Changes to a minibinder against a Vulcanisaeta LTD domain-containing protein

An exposed β-strand edge poses a mixed chemical problem. Its backbone offers hydrogen bonds that water already satisfies, while the side chains around it mingle hydrocarbon with hydroxyls and charges, and a binder has to compensate for the water it displaces. The site considered here was such an edge and its neighbouring surface, on an LTD domain-containing protein from Vulcanisaeta. Nothing was tested at the bench, and all structures and effects on binding were predicted by a model.

The target sequence, possibly a single domain of the protein: MSCSVYLDRRAFSRGEPIYITLINLGNTPVMIGSWQIIDANGRVIYSIEPPQITISPSSSFVVVWFQLDNDGKPIDKGRYRVVWQPMVDGSTLECFSEFFDVL

The starting minibinder, 85 residues long: NNNILIVRLKDGSIFKFEKKTVFGLLKFLVTVEAPVKDKDGKEIIKEFEIYVLFPGQDEDFELSEKEIEDVIKLAKKFINIILNN

Predicted starting complex, target first:
């Protein structure tokens, strides 16, 4: 499965919810795995223990991020991207979003 | 039923938002019945599933009108990506 992480915009106001999506474009089930928000320097700002959820072909999984870091604090203005590690047929992929700006 | 919201669009699409808790997390299952064209140009109805996770929300959480609109807009983009894959 080739994978990409979808964002509907590349710029967001501080505090607005950000919708982050994994789409199963393949023909087999995908375990959604874990995802992280990283800053422009590659530092992990937010991560969550992955739920044990598998999605069927042509299904999508959306997570809503409220722009809080792992300590529950609002993030700074800056440039970020999503990294996601879904599992397909026993292999872990690494999928990136476009960079986005928090203004 | 306060766990189900149905939205019907002018294009004939039907969105069902179903509130669920899975693995201790609150999420919504969004099922879309959408009219699409097959390879012969015939209109058929296809079903699409979108899981939506709102981390940190409790069972009293209800989607705002803005959130419903955002999810519908997002789902239409995903359906288009899927159909053109």
């Amino acid at each position: 499965m080739s994978c990409s992480v979808y964002l509907d915009r590349r710029a967001f106001s501080r505090g607005e919810p950000i919708y982050i999506t994994l789409i199963n474009l393949g023909n087999t089930p995908v375990m959604i795995g874990s995802w992280q928000i990283i800053d422009a320097n590659g530092r992990v700002i937010y991560s969550i223990e992955p739920p044990q959820i598998t999605i069927s072909p042509s299904s999508s999984f959306v997570v809503v991020w409220f722009q809080l870091d792992n300590d529950g604090k609002p993030i700074d203005k800056g440039r970020y991207r999503v990294v996601w590690q879904p599992m397909v047929d026993g292999s872990t992929l690494e999928c990136f979003s476009e960079f986005f700006d928090v203004l | 039923n306060n766990n189900i919201l149905i939205v019907r669009l002018k294009d004939g699409s039907i969105f069902k938002f179903e509130k669920k808790t899975v693995f201790g997390l609150l999420k919504f299952l969004v099922t879309v019945e959408a009219p699409v064209k097959d390879k012969d140009g015939k209109e058929i109805i296809k079903e699409f599933e979108i899981y939506v996770l709102f981390p940190g929300q409790d069972e009293d959480f209800e989607l705002s009108e803005k959130e419903i609109e955002d999810v519908i807009k997002l789902a239409k983009k995903f359906i288009n990506i899927i159909l053109n894959n």

In the starting complex, the binder's fourth strand paired with the target's edge, E49, Y51 and L53 making backbone hydrogen bonds to target S60, V62 and V64. The binder's helix lay across the adjoining sheet. Each mutant was made from the best design so far and compared with it. Residues below belong to the binder unless marked as the target's.

The first mutant, L74V, shortened a helix residue that rested on target Y19 and V62. It was predicted to match the starting design and was not kept. Valine still reached both partners, which may explain the tolerance, although nearby contacts shifted and F78 left target Y6 and T21.

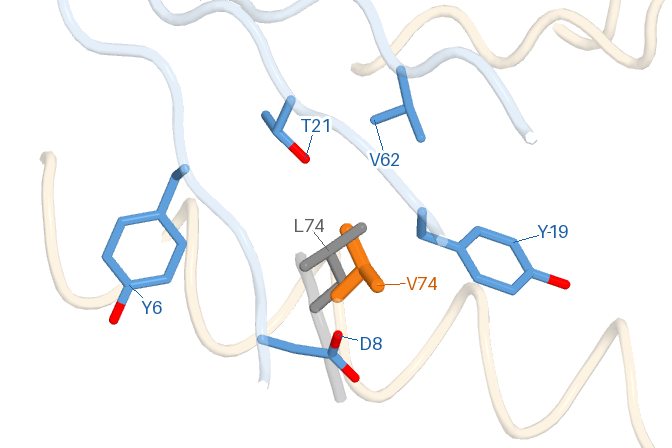
L74V beside target Y6, D8, Y19, T21 and V62, with the old side chain in gray, the new one in orange and target residues in blue. Here and below, any dashes link polar atoms that lie close in one sampled model; the description keeps to bonds found in a majority of the models.

V52Y changed a fourth-strand valine that lay against target V62. For predicted binding it was harmful, and valine stayed. Tyrosine kept that contact and added target Y19, so lost contacts did not explain the result. The large ring may have fitted awkwardly where the binder's helix also met these residues.

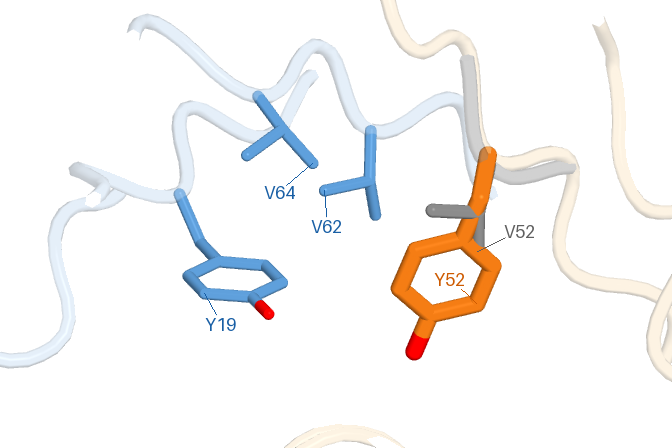
V52Y with target Y19, V62 and V64.

I50N+K77N replaced a fourth-strand isoleucine touching target S60 and a helix lysine that grazed target Y6 and D8. In the model it behaved as a severely compromised binder and was dropped. N50 hydrogen-bonded to target S60 and N77 brushed target D8, while F78 lost target Y6 and T21 and I81 lost target L25. Asparagine suits a strand less well than isoleucine, a plausible cost, but neither change was tried alone.

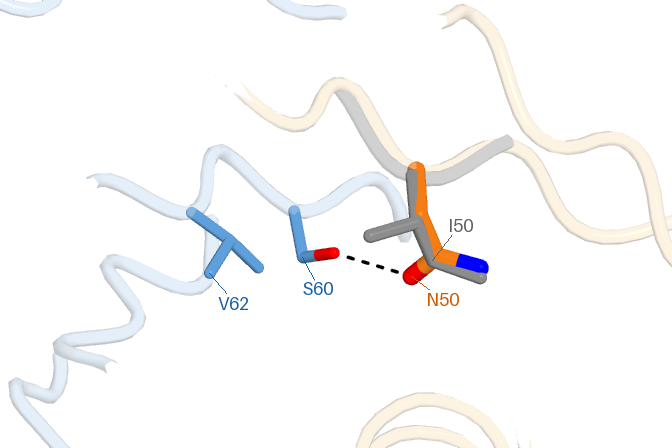
I50N with target S60 and V62.

V52A+F78Y altered the valine on target V62 and the helix phenylalanine that covered target Y6, T21, I23 and V62. The model indicated a greatly weakened interface, and the pair was discarded. Alanine hardly reached target V62, and Y78 lost it while keeping the other partners. Poorer cover of that valine or the burial of a hydroxyl could have been responsible. New contacts elsewhere, including I50 with target V62, evidently did not compensate.

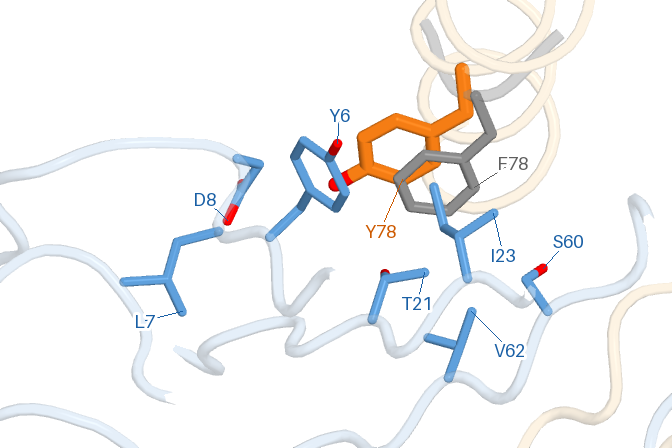
F78Y with target Y6, L7, D8, T21, I23, S60 and V62.

F23D put a charge at a loop position that had no consistent contact with the target. Its computed standing was level with the starting design, which remained the best. Aspartate found no steady partner either and probably stayed in water.

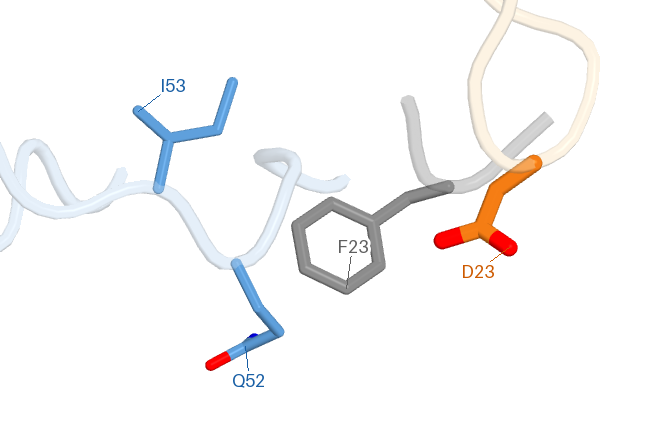
F23D with target Q52 and I53.

F78I exchanged the ring over target Y6, T21, I23 and V62 for a branched aliphatic side chain. The change was predicted to benefit binding and was carried forward. Isoleucine retained target Y6, T21 and I23 and gave up target V62, so the contacts alone did not explain the gain. A smaller, wholly nonpolar residue may have let the helix sit more comfortably on the sheet.

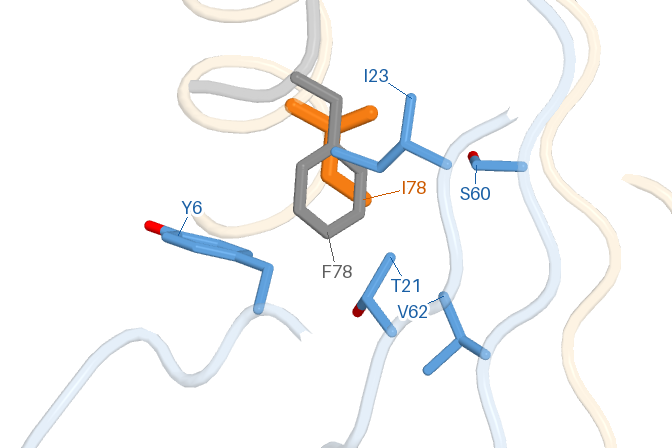
F78I with target Y6, T21, I23, S60 and V62.

F23N, made on the F78I design, placed an amide at the loop position that had lacked a steady partner. It was modelled as a binder equivalent to the best design so far and was not kept. Asparagine also stayed free of the target, and a new contact between K27 and target I53 brought no evident advantage.

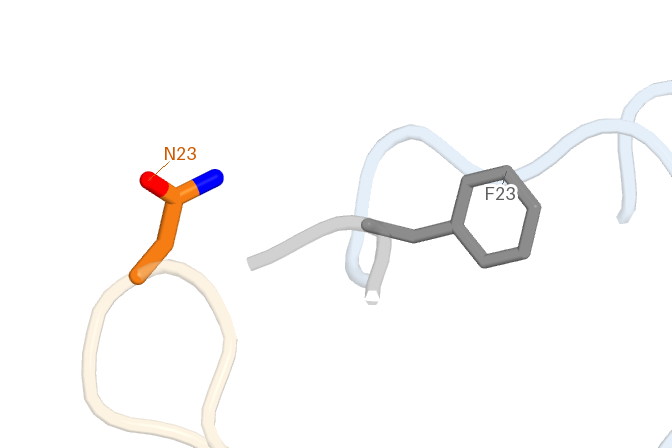
F23N, with the old binder laid onto the new pose and no target residue near enough to draw.

F23V replaced the same unengaged phenylalanine with a small hydrophobic residue. According to the model, this left the interface intact, and F23 stayed. Valine made no lasting contact, and K27 again met target I53. With charged, polar and nonpolar replacements all tolerated, position 23 appeared to contribute little.

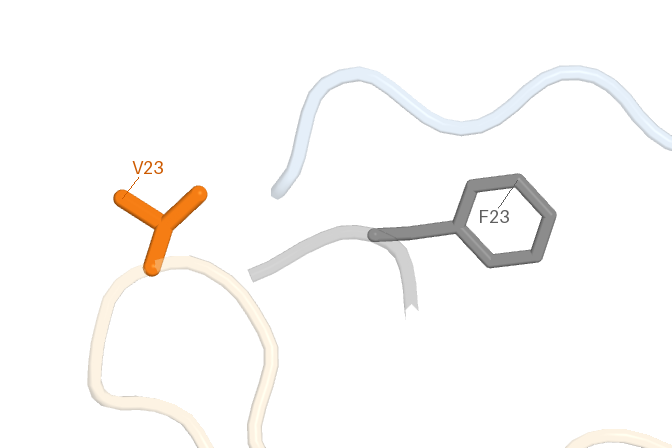
F23V, with the old binder overlaid on the new pose and no target residue within drawing distance.

F54Y+I78Q changed a fourth-strand ring on target V64 and the isoleucine on target Y6, T21 and I23. It was predicted to underperform the best design so far and was set aside. Y54 added target F66. Q78 still lay on target T21 and I23 and hydrogen-bonded to target T21 and S60, but it lost target Y6, as did L74 and K77. The new bonds may not have repaid the cost of burying an amide, though F54Y could also have contributed.

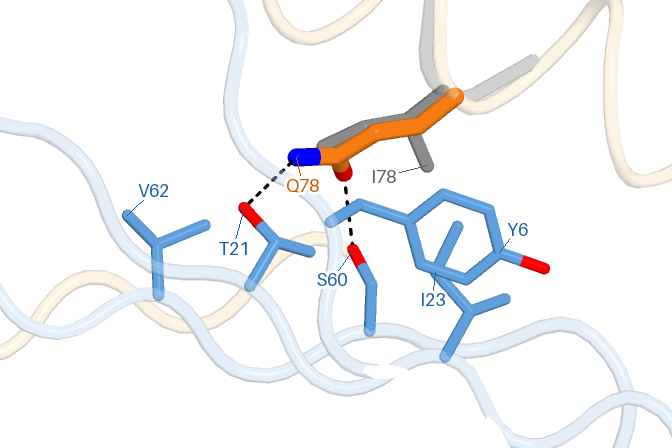
I78Q with target Y6, T21, I23, S60 and V62.

P55Q+E59P changed two loop residues, a proline touching target V63 and a glutamate with no regular partner. For computed binding the pair was inconsequential, and it was not adopted. Q55 nevertheless lay against target Y46, W65 and F66, paired its backbone with target V64, and hydrogen-bonded to the backbone of target F66 and L68. P59 stayed unengaged, and I78 lost target Y6. The contacts did not explain the tie, although the new proline might have offset a gain by constraining the loop.

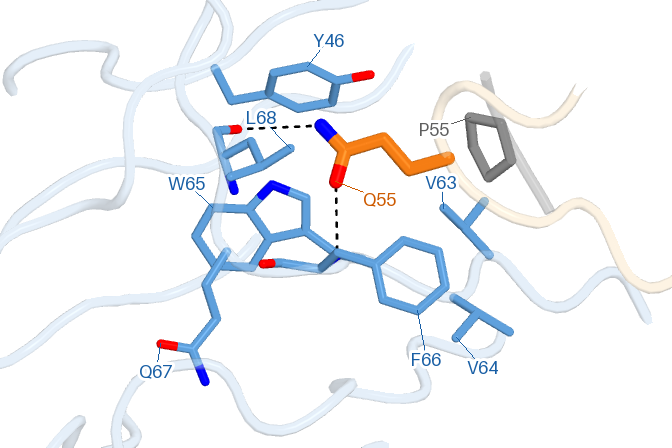
P55Q with target Y46, V63, V64, W65, F66, Q67 and L68.

D70Y replaced a helix aspartate that leaned on target Y19. The modelled mutant bound about as well as the best design so far, so D70 remained. Tyrosine kept target Y19 and both touched and hydrogen-bonded to target D8. Competition from water may have made that bond worth little.

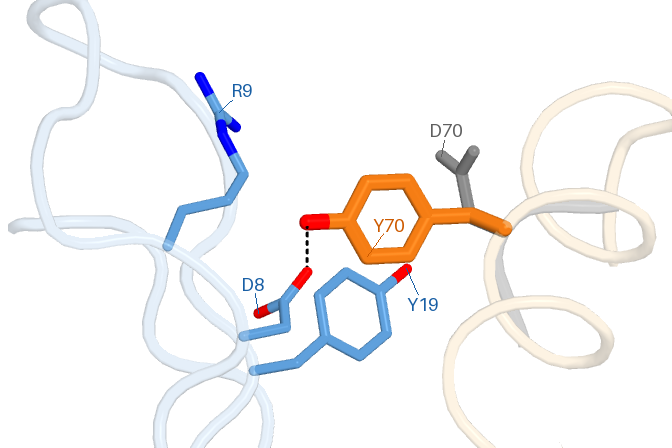
D70Y with target D8, R9 and Y19.

I82V+N85R altered the C-terminal end, where I82 touched target I23 and S58, and N85 rested on target L25 and hydrogen-bonded to its backbone. The model left the interface about as strong as before, and neither change was kept. V82 lost target I23, while R85 stayed on target L25 and bonded to target S58 instead. K27 also met target I53. Small losses and gains may have cancelled.

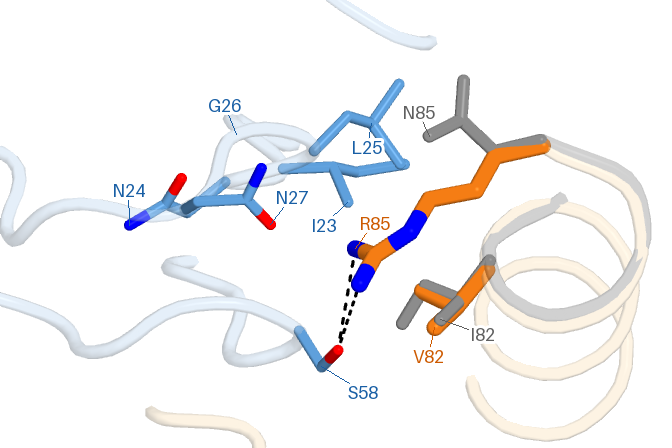
I82V+N85R with target I23, N24, L25, G26, N27 and S58.

L25F enlarged a third-strand leucine that sat on target P51. It matched the best design so far in the prediction and was not retained. Phenylalanine left the proline and only skimmed target E49, while K27 reached target I53. The original leucine contact therefore seemed dispensable.

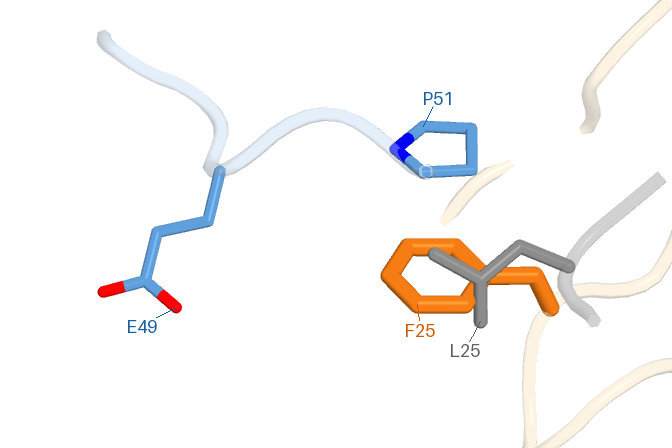
Binder L25F with target E49 and P51.

K27L+P55Q changed a third-strand lysine, which had no steady contact in the best design so far, and the loop proline on target V63. The pair was beneficial for predicted binding, and both changes were carried forward alongside F78I. L27 lightly touched target I53, and I78 lost target Y6. Q55 again met target Y46, W65 and F66 and bonded to the backbone of target V64, F66 and L68.

Unlike proline, glutamine has a backbone NH, which probably helped extend the strand pairing, and leucine may have suited target I53 better than lysine did. However, the same Q55 contacts had brought no gain in P55Q+E59P. Either K27L mattered or E59P had masked a benefit, so the credit belonged to the pair.

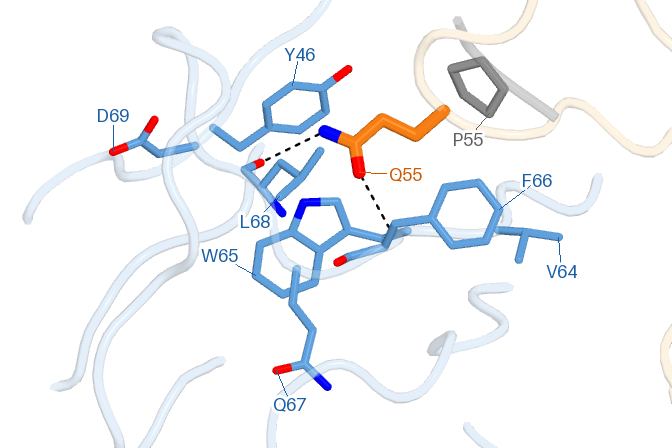
P55Q with target Y46, V64, W65, F66, Q67, L68 and D69.

K77R exchanged a helix lysine, by then lying on target Y6, for another positive residue. It behaved in the model as an equivalent binder, and lysine stayed. Arginine only grazed target Y6 and I81 lost target L25, suggesting that neither contact was decisive.

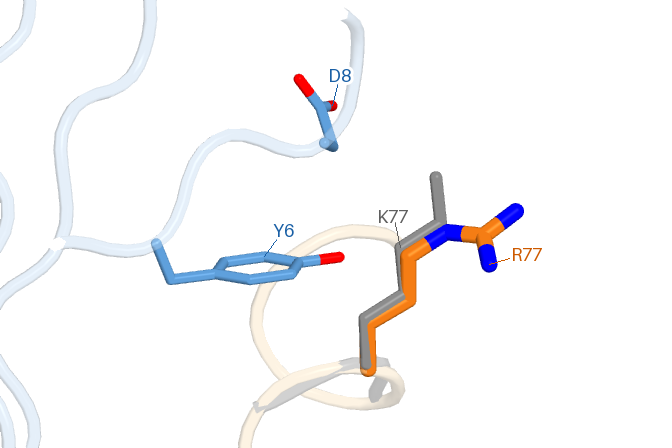
K77R with target Y6 and D8.

L74W+N85W replaced the leucine on target Y6, D8, Y19 and V62 and the terminal asparagine on target L25. The model showed an interface neither stronger nor weaker, and the pair was not taken up. W74 added target L7 and T21, with a hydrogen bond to the latter. W85 still touched target L25 but lost the backbone bond, while K77 lost target Y6 and I81 lost target L25. The extra bulk seemed to trade some contacts for others.

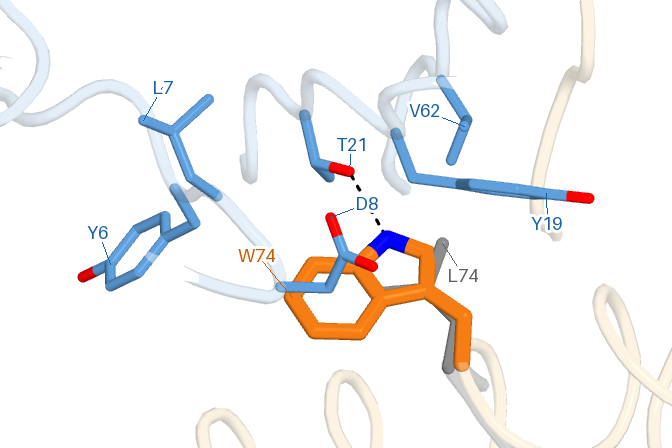
L74W with target Y6, L7, D8, Y19, T21 and V62.

The best design overall was K27L+P55Q+F78I. It was predicted to bind far better than the start, and its interface was modelled with confidence.

Its sequence: NNNILIVRLKDGSIFKFEKKTVFGLLLFLVTVEAPVKDKDGKEIIKEFEIYVLFQGQDEDFELSEKEIEDVIKLAKKIINIILNN

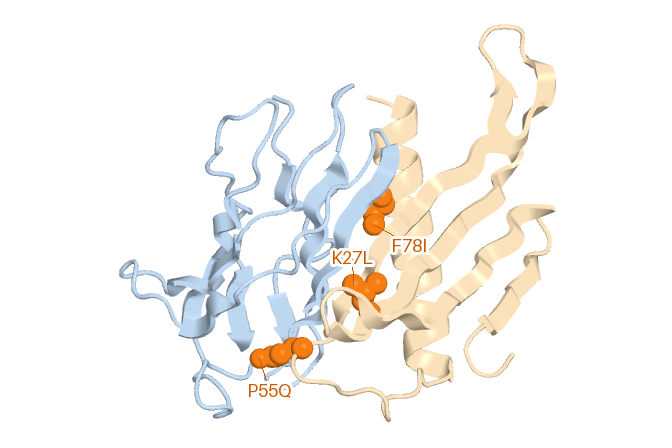
The whole final complex, with the target in pale blue, the binder in pale orange and the side chains changed by K27L+P55Q+F78I as orange spheres.

For this target, the predictions favored a binder strand paired through E49, Y51 and L53 with target S60, V62 and V64, with Y51, L53 and F54 covering the hydrophobic residues alongside. They favored continuing that pairing with glutamine at 55, accompanied by leucine at 27. Over the sheet they preferred medium-sized nonpolar side chains: valine at 52 against target V62, and isoleucine at 78 against target T21 and I23, flanked by L74, I81 and I82.

The predictions argued against tyrosine at 52 and against the pairs I50N+K77N, V52A+F78Y and F54Y+I78Q, each of which brought a polar group into the middle of the interface. Positions 23, 25, 70, 74, 82 and 85 tolerated the changes tried, as did 77 with arginine, but additional contacts at these positions did not improve predicted binding.